Mutating a minibinder against SRP19

The target is the signal recognition particle 19 kDa protein (SRP19) from an Archaeoglobi archaeon.

Target sequence: MSEMIVYPAYIDATLKKSEGRYIAKRHAVPDPTVEEMMRAAENLGILIEVEREKAYPRQWWKKGRLRVKKTKSKGVVLREIAEEIRKMRAQRS

Starting binder, a 90-residue minibinder: HHHELEELLDLLDEPELGEEFFDEEDYKGFGMTLEQMKSLIRRARRLKRRGYSDSQIRRIMIREIRRRFPHMSDRDVHRLFNQVNMMANQ

Structure prediction before any mutation:
């Protein structure tokens, strides 16, 4: 089974790609939290583990990370997580 | 012969280089075209396929960026490398 690590920065619309955003800003969400990402990955059926203590040395990377099943290409998995967060946020409003 | 294999491998690594993975600011902010950005990413991917270490790839790619963009500030050279390296890790 293939796995991948997902950092909040990968899908964060407030960051430049040079700062860690992997997907295009139009597909990203502002200020994603590890909790939102965890719930999104659970809803998508791909969550393996949440690693809350795995923070980067740089401040913007300090919010933990997920380990998820790599069911599709990296960019597609990340866009699906971001879209699920967007849907969850819309349901709360 | 070797060039033909590298071109085939580049095509196999292409899926996450489509325009849907970039905003215009991601490459224009460094004064380059999307194709120039993709060229750097493909080179980094080739180095990873050949088994170069992370430190070797950093040295090679920073040298290449400076060669291609000799007036780019040191800050922007490193920012560009970070982006290229992230996109090279699939």
């Amino acid at each position: 089974m293939s796995e991948m690590i997902v950092y909040p920065a990968y899908i964060d619309a407030t960051l430049k790609k040079s700062e860690g955003r992997y997907i295009a800003k139009r597909h990203a969400v502002p200020d994603p939290t590890v909790e939102e990402m965890m719930r999104a990955a659970e809803n998508l059926g791909i969550l393996i583990e949440v690693e809350r203590e795995k923070a980067y040395p740089r401040q913007w990377w300090k919010k933990g990370r997920l380990r998820v099943k790599k069911t599709k290409s990296k960019g597609v998995v990340l866009r699906e997580i971001a879209e699920e967060i967007r849907k969850m946020r819309a349901q709360r409003s | 012969h070797h060039h033909e294999l590298e071109e085939l491998l580049d095509l196999l690594d292409e899926p996450e280089l489509g325009e849907e993975f970039f905003d215009e600011e991601d490459y224009k902010g460094f004064g380059m075209t999307l194709e120039q950005m993709k060229s750097l990413i493909r080179r980094a991917r080739r180095l990873k396929r050949r088994g170069y270490s992370d430190s070797q790839i950093r040295r090679i790619m920073i040298r290449e960026i400076r060669r291609r963009f000799p007036h780019m500030s040191d800050r922007d050279v490193h920012r560009l490398f970070n982006q290229v390296n992230m996109m090279a890790n699939q």

All structures and outcomes here are computed, and none has been tested by experiment.

Q: What happens to binding in the N89E variant of the starting binder?

A: It likely goes up. The starting design cannot be placed reliably on the target, whereas the variant can, with E89, in the binder's C-terminal loop, grazing target Y10, Y22 and K74. Such light contact explains little, though a negative charge may suit the nearby lysine. This variant becomes the template, the best design so far, on which new mutations are made and judged.

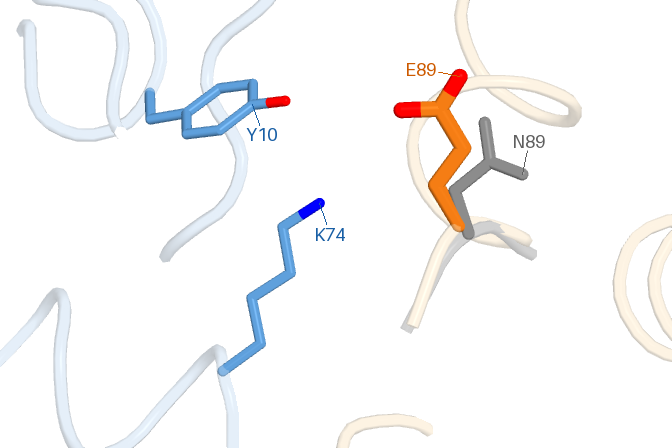
N89E beside target Y10 and K74, with the old side chain gray, the new one orange and target residues blue. Only one of the repeated predictions is pictured each time, with dashes for its possible hydrogen bonds; only those that persist from model to model count as bonds in the text.

Q: Would you expect the binder mutation R58E to destabilise the complex?

A: No, its stability likely stays about the same. Neither side chain at this helix 4 position keeps a steady contact with the target, which may be why a charge reversal is tolerated. Elsewhere, binder F21 gains contact with target G75, and binder E25 loses its salt bridge to target R21. The template keeps R58.

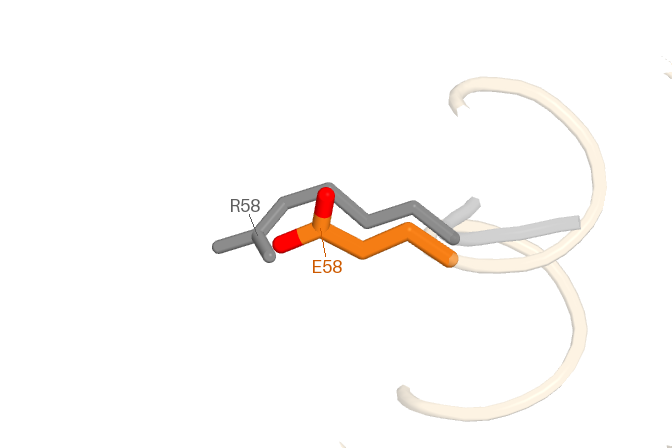
R58E, with no target residue close enough to draw.

Q: What's the effect of the binder mutation R79F on binding?

A: Negative, as predicted. Binder R79, in helix 5, lies near the like charge of target K16, so removing it might seem helpful. Yet with phenylalanine the model finds no reliable binding position. The contacts do not explain this, and the mutation is dropped.

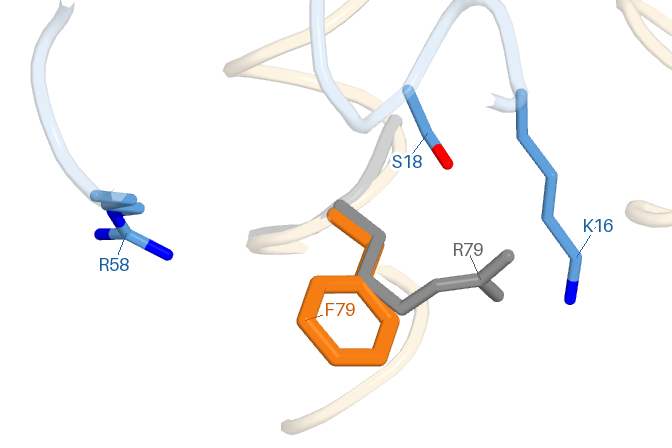
R79F laid onto the template's pose, with target K16, S18 and R58.

Q: Would E25N disrupt binding to the target?

A: Yes, predicted binding is severely disrupted. Binder E25, in helix 2, forms salt bridges with target R21 and K25. Asparagine is shorter and neutral, and the variant has no dependable pose. This basic patch probably needs an acidic partner, so E25 stays.

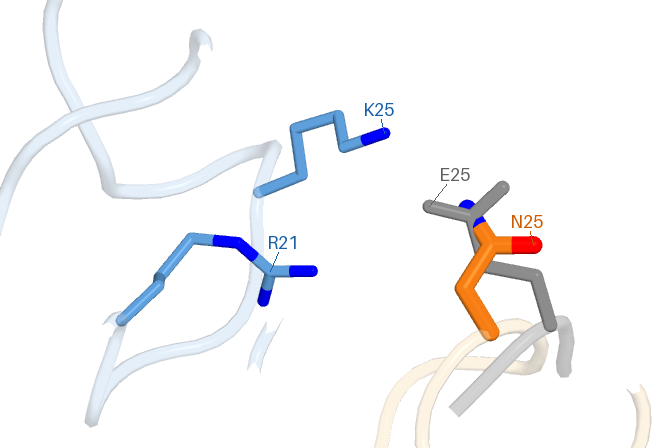
E25N laid onto the template's pose, with target R21 and K25.

Q: Does D23Q favour binding or disfavour it?

A: It strongly disfavours it in the model. Binder D23, in the loop before helix 2, makes a salt bridge with target R21, rests against target K25 and hydrogen bonds to that lysine's backbone. With glutamine, the placement becomes uncertain. Losing the charge and lengthening the side chain plausibly spoil this arrangement, and D23 is retained.

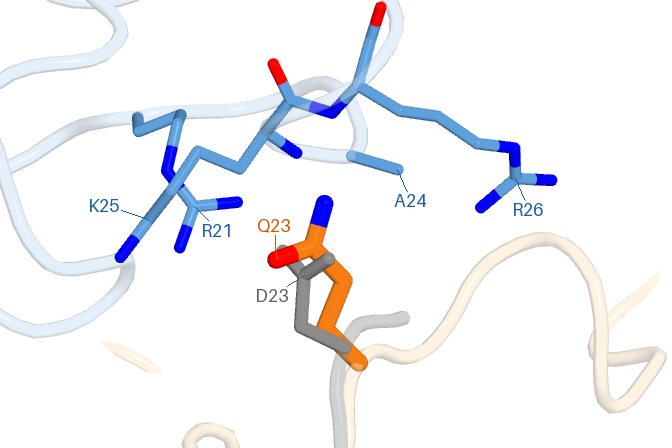
D23Q laid onto the template's pose, with target R21, A24, K25 and R26.

Q: If I may ask, does E25R reduce how well the binder holds onto the target?

A: Yes, the predicted hold is greatly reduced, and no trustworthy pose remains. Where glutamate pairs with target R21 and K25, arginine would bring a positive charge to two others. Since neutral asparagine also fares badly, the loss of the acid may be enough even without repulsion. The template is unchanged.

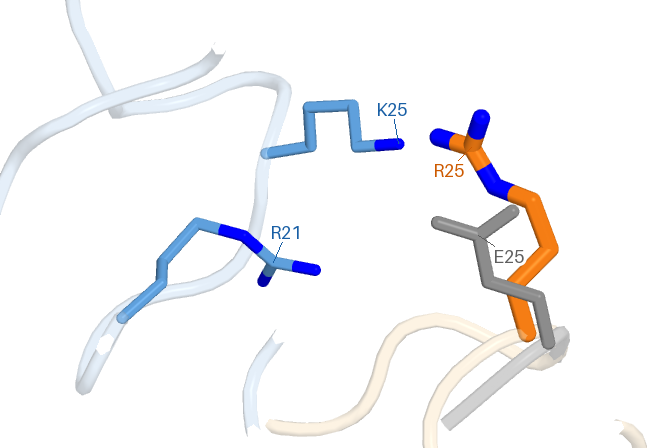
E25R laid onto the template's pose, with target R21 and K25.

Q: What happens to binding in the E16Q variant?

A: It likely goes down. Binder E16, a loop residue, hydrogen bonds to target Y22, S73 and the backbone of G75, and lies against that glycine. Glutamine is nearly the same shape, yet the variant cannot be docked with confidence. This suggests that the site prefers a charged carboxylate, with two accepting oxygens, to an amide. E16Q is set aside.

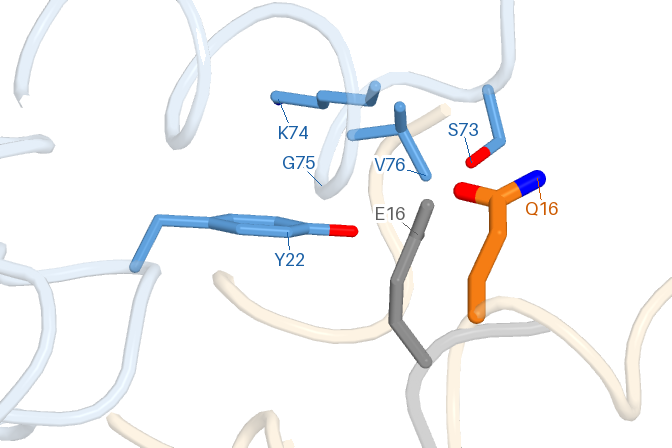
E16Q with target Y22, S73, K74, G75 and V76.

Q: Would you expect D26W to destabilise the complex?

A: Yes, it is likely destabilised a great deal. Binder D26, in helix 2, sits against target K17 and forms a salt bridge with target R21. Tryptophan leaves the binder without a settled position. Lost charge, added bulk or both could be responsible, and D26 stays.

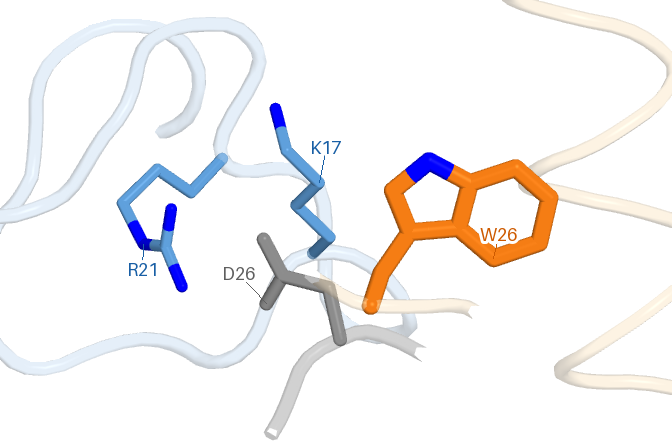
D26W laid onto the template's pose, with target K17 and R21.

Q: How does the binder mutation R79Q affect binding?

A: Neutral, by prediction. Glutamine removes the like charge near target K16 and only brushes target S18. Binder E16 gains packing against target S73, while binder M87 loses it against target K17. The arginine appears neither essential nor much of a burden, and the template keeps it.

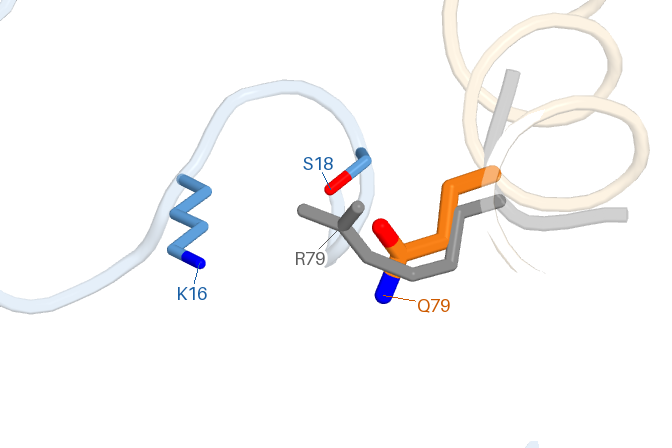
R79Q with target K16 and S18.

Q: Would Q83Y disrupt binding?

A: Yes, the model indicates severe disruption. Binder Q83, in helix 5, fits against target K17 and S18 and hydrogen bonds to the S18 backbone. The tyrosine variant has no reliable pose, perhaps because a broad, rigid ring cannot fit where a slender chain does. It is discarded.

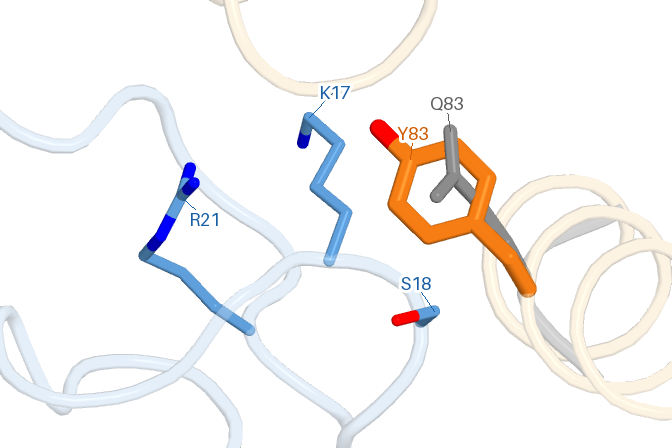
Q83Y laid onto the template's pose, with target K17, S18 and R21.

Q: Does Q83M favour binding or disfavour it?

A: The prediction favours it. Methionine keeps the packing against target K17 and S18 and gives up the hydrogen bond, so that bond is evidently dispensable. A flexible, nonpolar chain may suit the hydrocarbon stretch of the lysine better than an amide does. Elsewhere, binder F21 gains contact with target G75 and R79, and binder D23 with target A24. Binder E20 loses a backbone hydrogen bond to target R26, and binder M86 loses contact with target K17. Q83M joins N89E in the template.

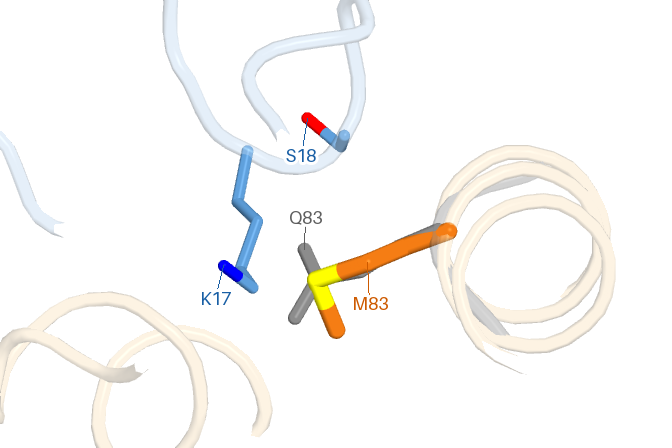
Q83M with target K17 and S18.

Q: Might I ask whether E16K loosens the binder's hold on the target?

A: Yes, the modelled hold is reduced. In this template, binder E16 lies against target Y22, K74 and G75 and hydrogen bonds to S73 and the backbones of K74 and G75. Lysine merely leans on S73. Its positive tip cannot accept hydrogen bonds, which probably accounts for the loss, and it is not kept.

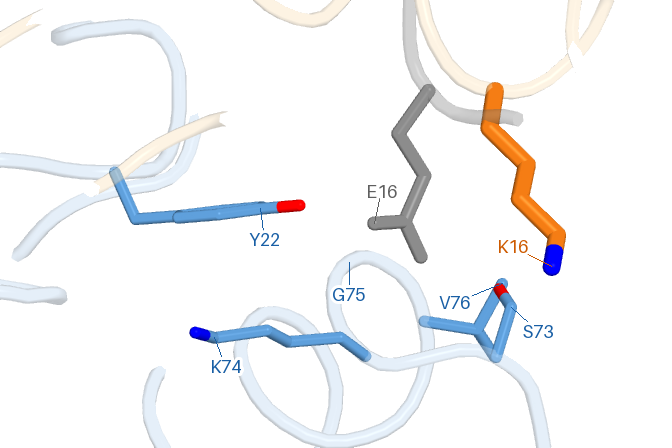
E16K with target Y22, S73, K74, G75 and V76.

Q: What happens to binding when the binder takes E19P?

A: It likely goes down. Binder E19, in a loop, only skims target R26, and proline makes no lasting contact. So small a change in contacts explains little, but proline may constrain the loop that carries binder E16, F21 and D23. E19 stays.

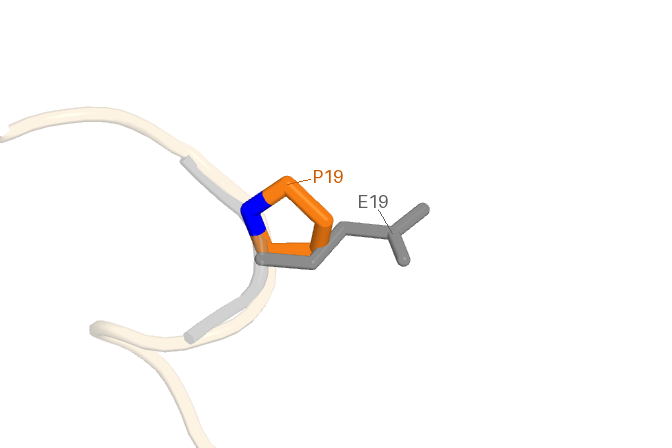
E19P, with no target residue near enough to show.

Q: Would you expect M86G to destabilise the complex?

A: Yes, a large destabilisation is predicted. Binder M86, in helix 5, nestles against target Y10, G20 and Y22, and with glycine no convincing pose is found. Glycine removes the side chain that covers this aromatic patch and may also weaken the helix. The template keeps M86.

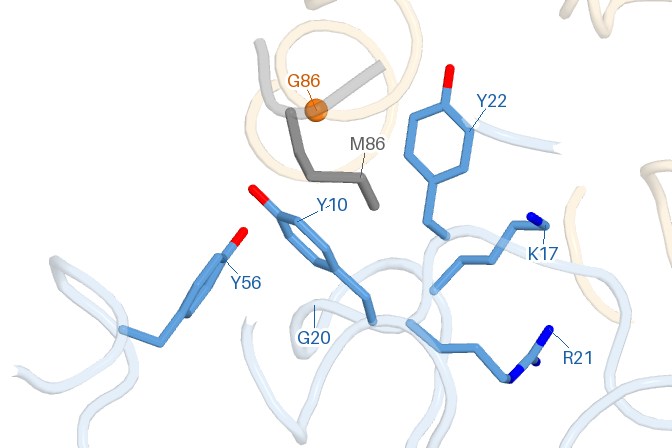
M86G with target Y10, K17, G20, R21, Y22 and Y56.

Q: What's the effect of binder R79F, now that the template carries M83?

A: Negative, the prediction says. Binder R79 here hydrogen bonds to target S18 while still lying near target K16. Phenylalanine trades that bond for packing against S18. Binder F21 also loses contact with the target's own R79, and binder R58 comes near the like charge of the target's R58. These shifts may contribute, but no single cause is clear. The mutation is dropped again.

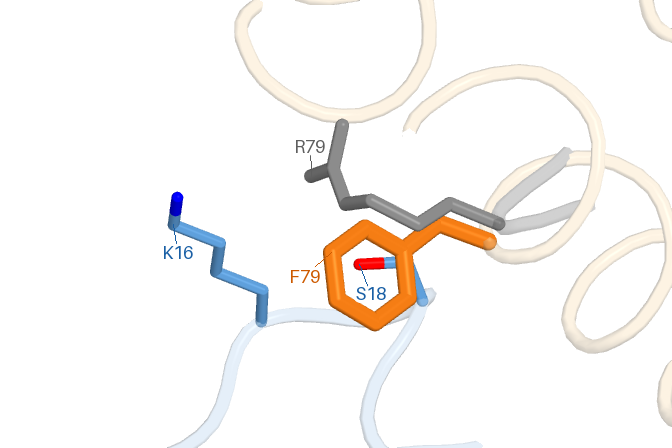
R79F with target K16 and S18.

Q: Would the binder mutation E20V disrupt binding?

A: Yes, binding is expected to weaken. At this loop position, glutamate and valine both make only glancing contact with target A24, R26, H27 and R79. The losses appear nearby: binder E16 gives up its packing against target Y22 and its hydrogen bond to the target G75 backbone, and binder F21 parts from target R79. Branched valine may shift the loop, or the acid may be missed among the arginines. E20 is retained.

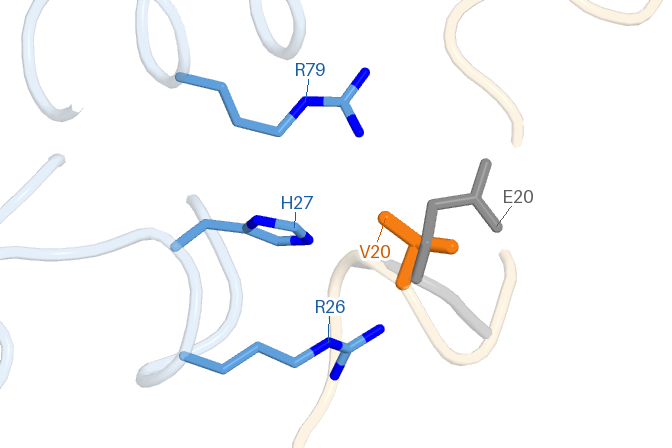
E20V with target R26, H27 and R79.

Q: Does E16D favour binding or disfavour it?

A: It strongly favours predicted binding. Aspartate keeps the hydrogen bonds to target S73 and the G75 backbone and the packing against Y22 and G75. It gives up the contacts with target K74 and adds a hydrogen bond to Y22. Given the results for glutamine and lysine, the site seems to want a carboxylate, and the shorter, less flexible side chain may seat it better. E16D enters the template.

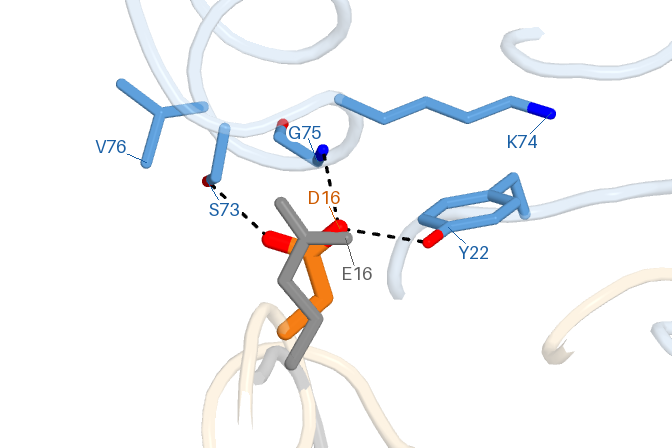
E16D with target Y22, S73, K74, G75 and V76.

Q: If you don't mind the question, does binder R79W reduce the hold on the target?

A: No, the predicted hold is about the same. Tryptophan removes the like charge near target K16 and lies against target S18 and E19, for no net gain. Ring bulk alone therefore seems unlikely to explain the phenylalanine results, although the templates differ. R79 stays.

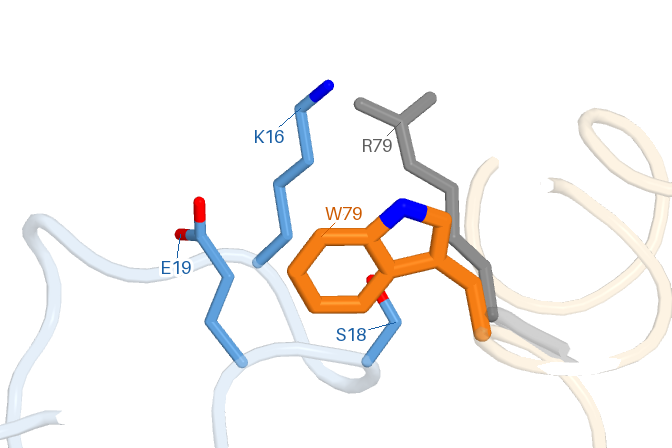
R79W with target K16, S18 and E19.

The best design overall carries E16D, Q83M and N89E. It has a confidently modelled interface and is predicted to bind far better than the starting design.

Final binder: HHHELEELLDLLDEPDLGEEFFDEEDYKGFGMTLEQMKSLIRRARRLKRRGYSDSQIRRIMIREIRRRFPHMSDRDVHRLFNMVNMMAEQ

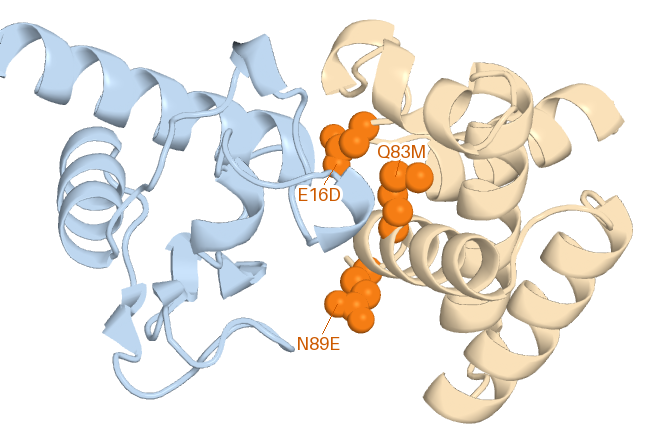
The final complex, with the target pale blue, the binder pale orange and the side chains that differ from the start as orange spheres.

What, then, does this target want from a binder? The predictions favour acids at its polar and basic sites: a short aspartate at binder position 16 for target Y22, S73 and G75, D23 and D26 for target R21, and E25 for target K25. Glutamate is also preferred to asparagine at 89, although its final contact, with target K74, is a hydrogen bond through its own backbone.

They also favour flexible, nonpolar side chains along helix 5, with M83 against target K17 and S18, and M86 against target K17, G20, R21 and Y22. Binder F21, F22 and M87 also contact target K17, but their importance is untested. Binder position 58 tolerates glutamate, and 79 tolerates glutamine or tryptophan, without benefit.

The predictions argue against removing the negative charge at binder positions 16, 23, 25 or 26, and against proline at 19, valine at 20, phenylalanine at 79, tyrosine at 83 and glycine at 86.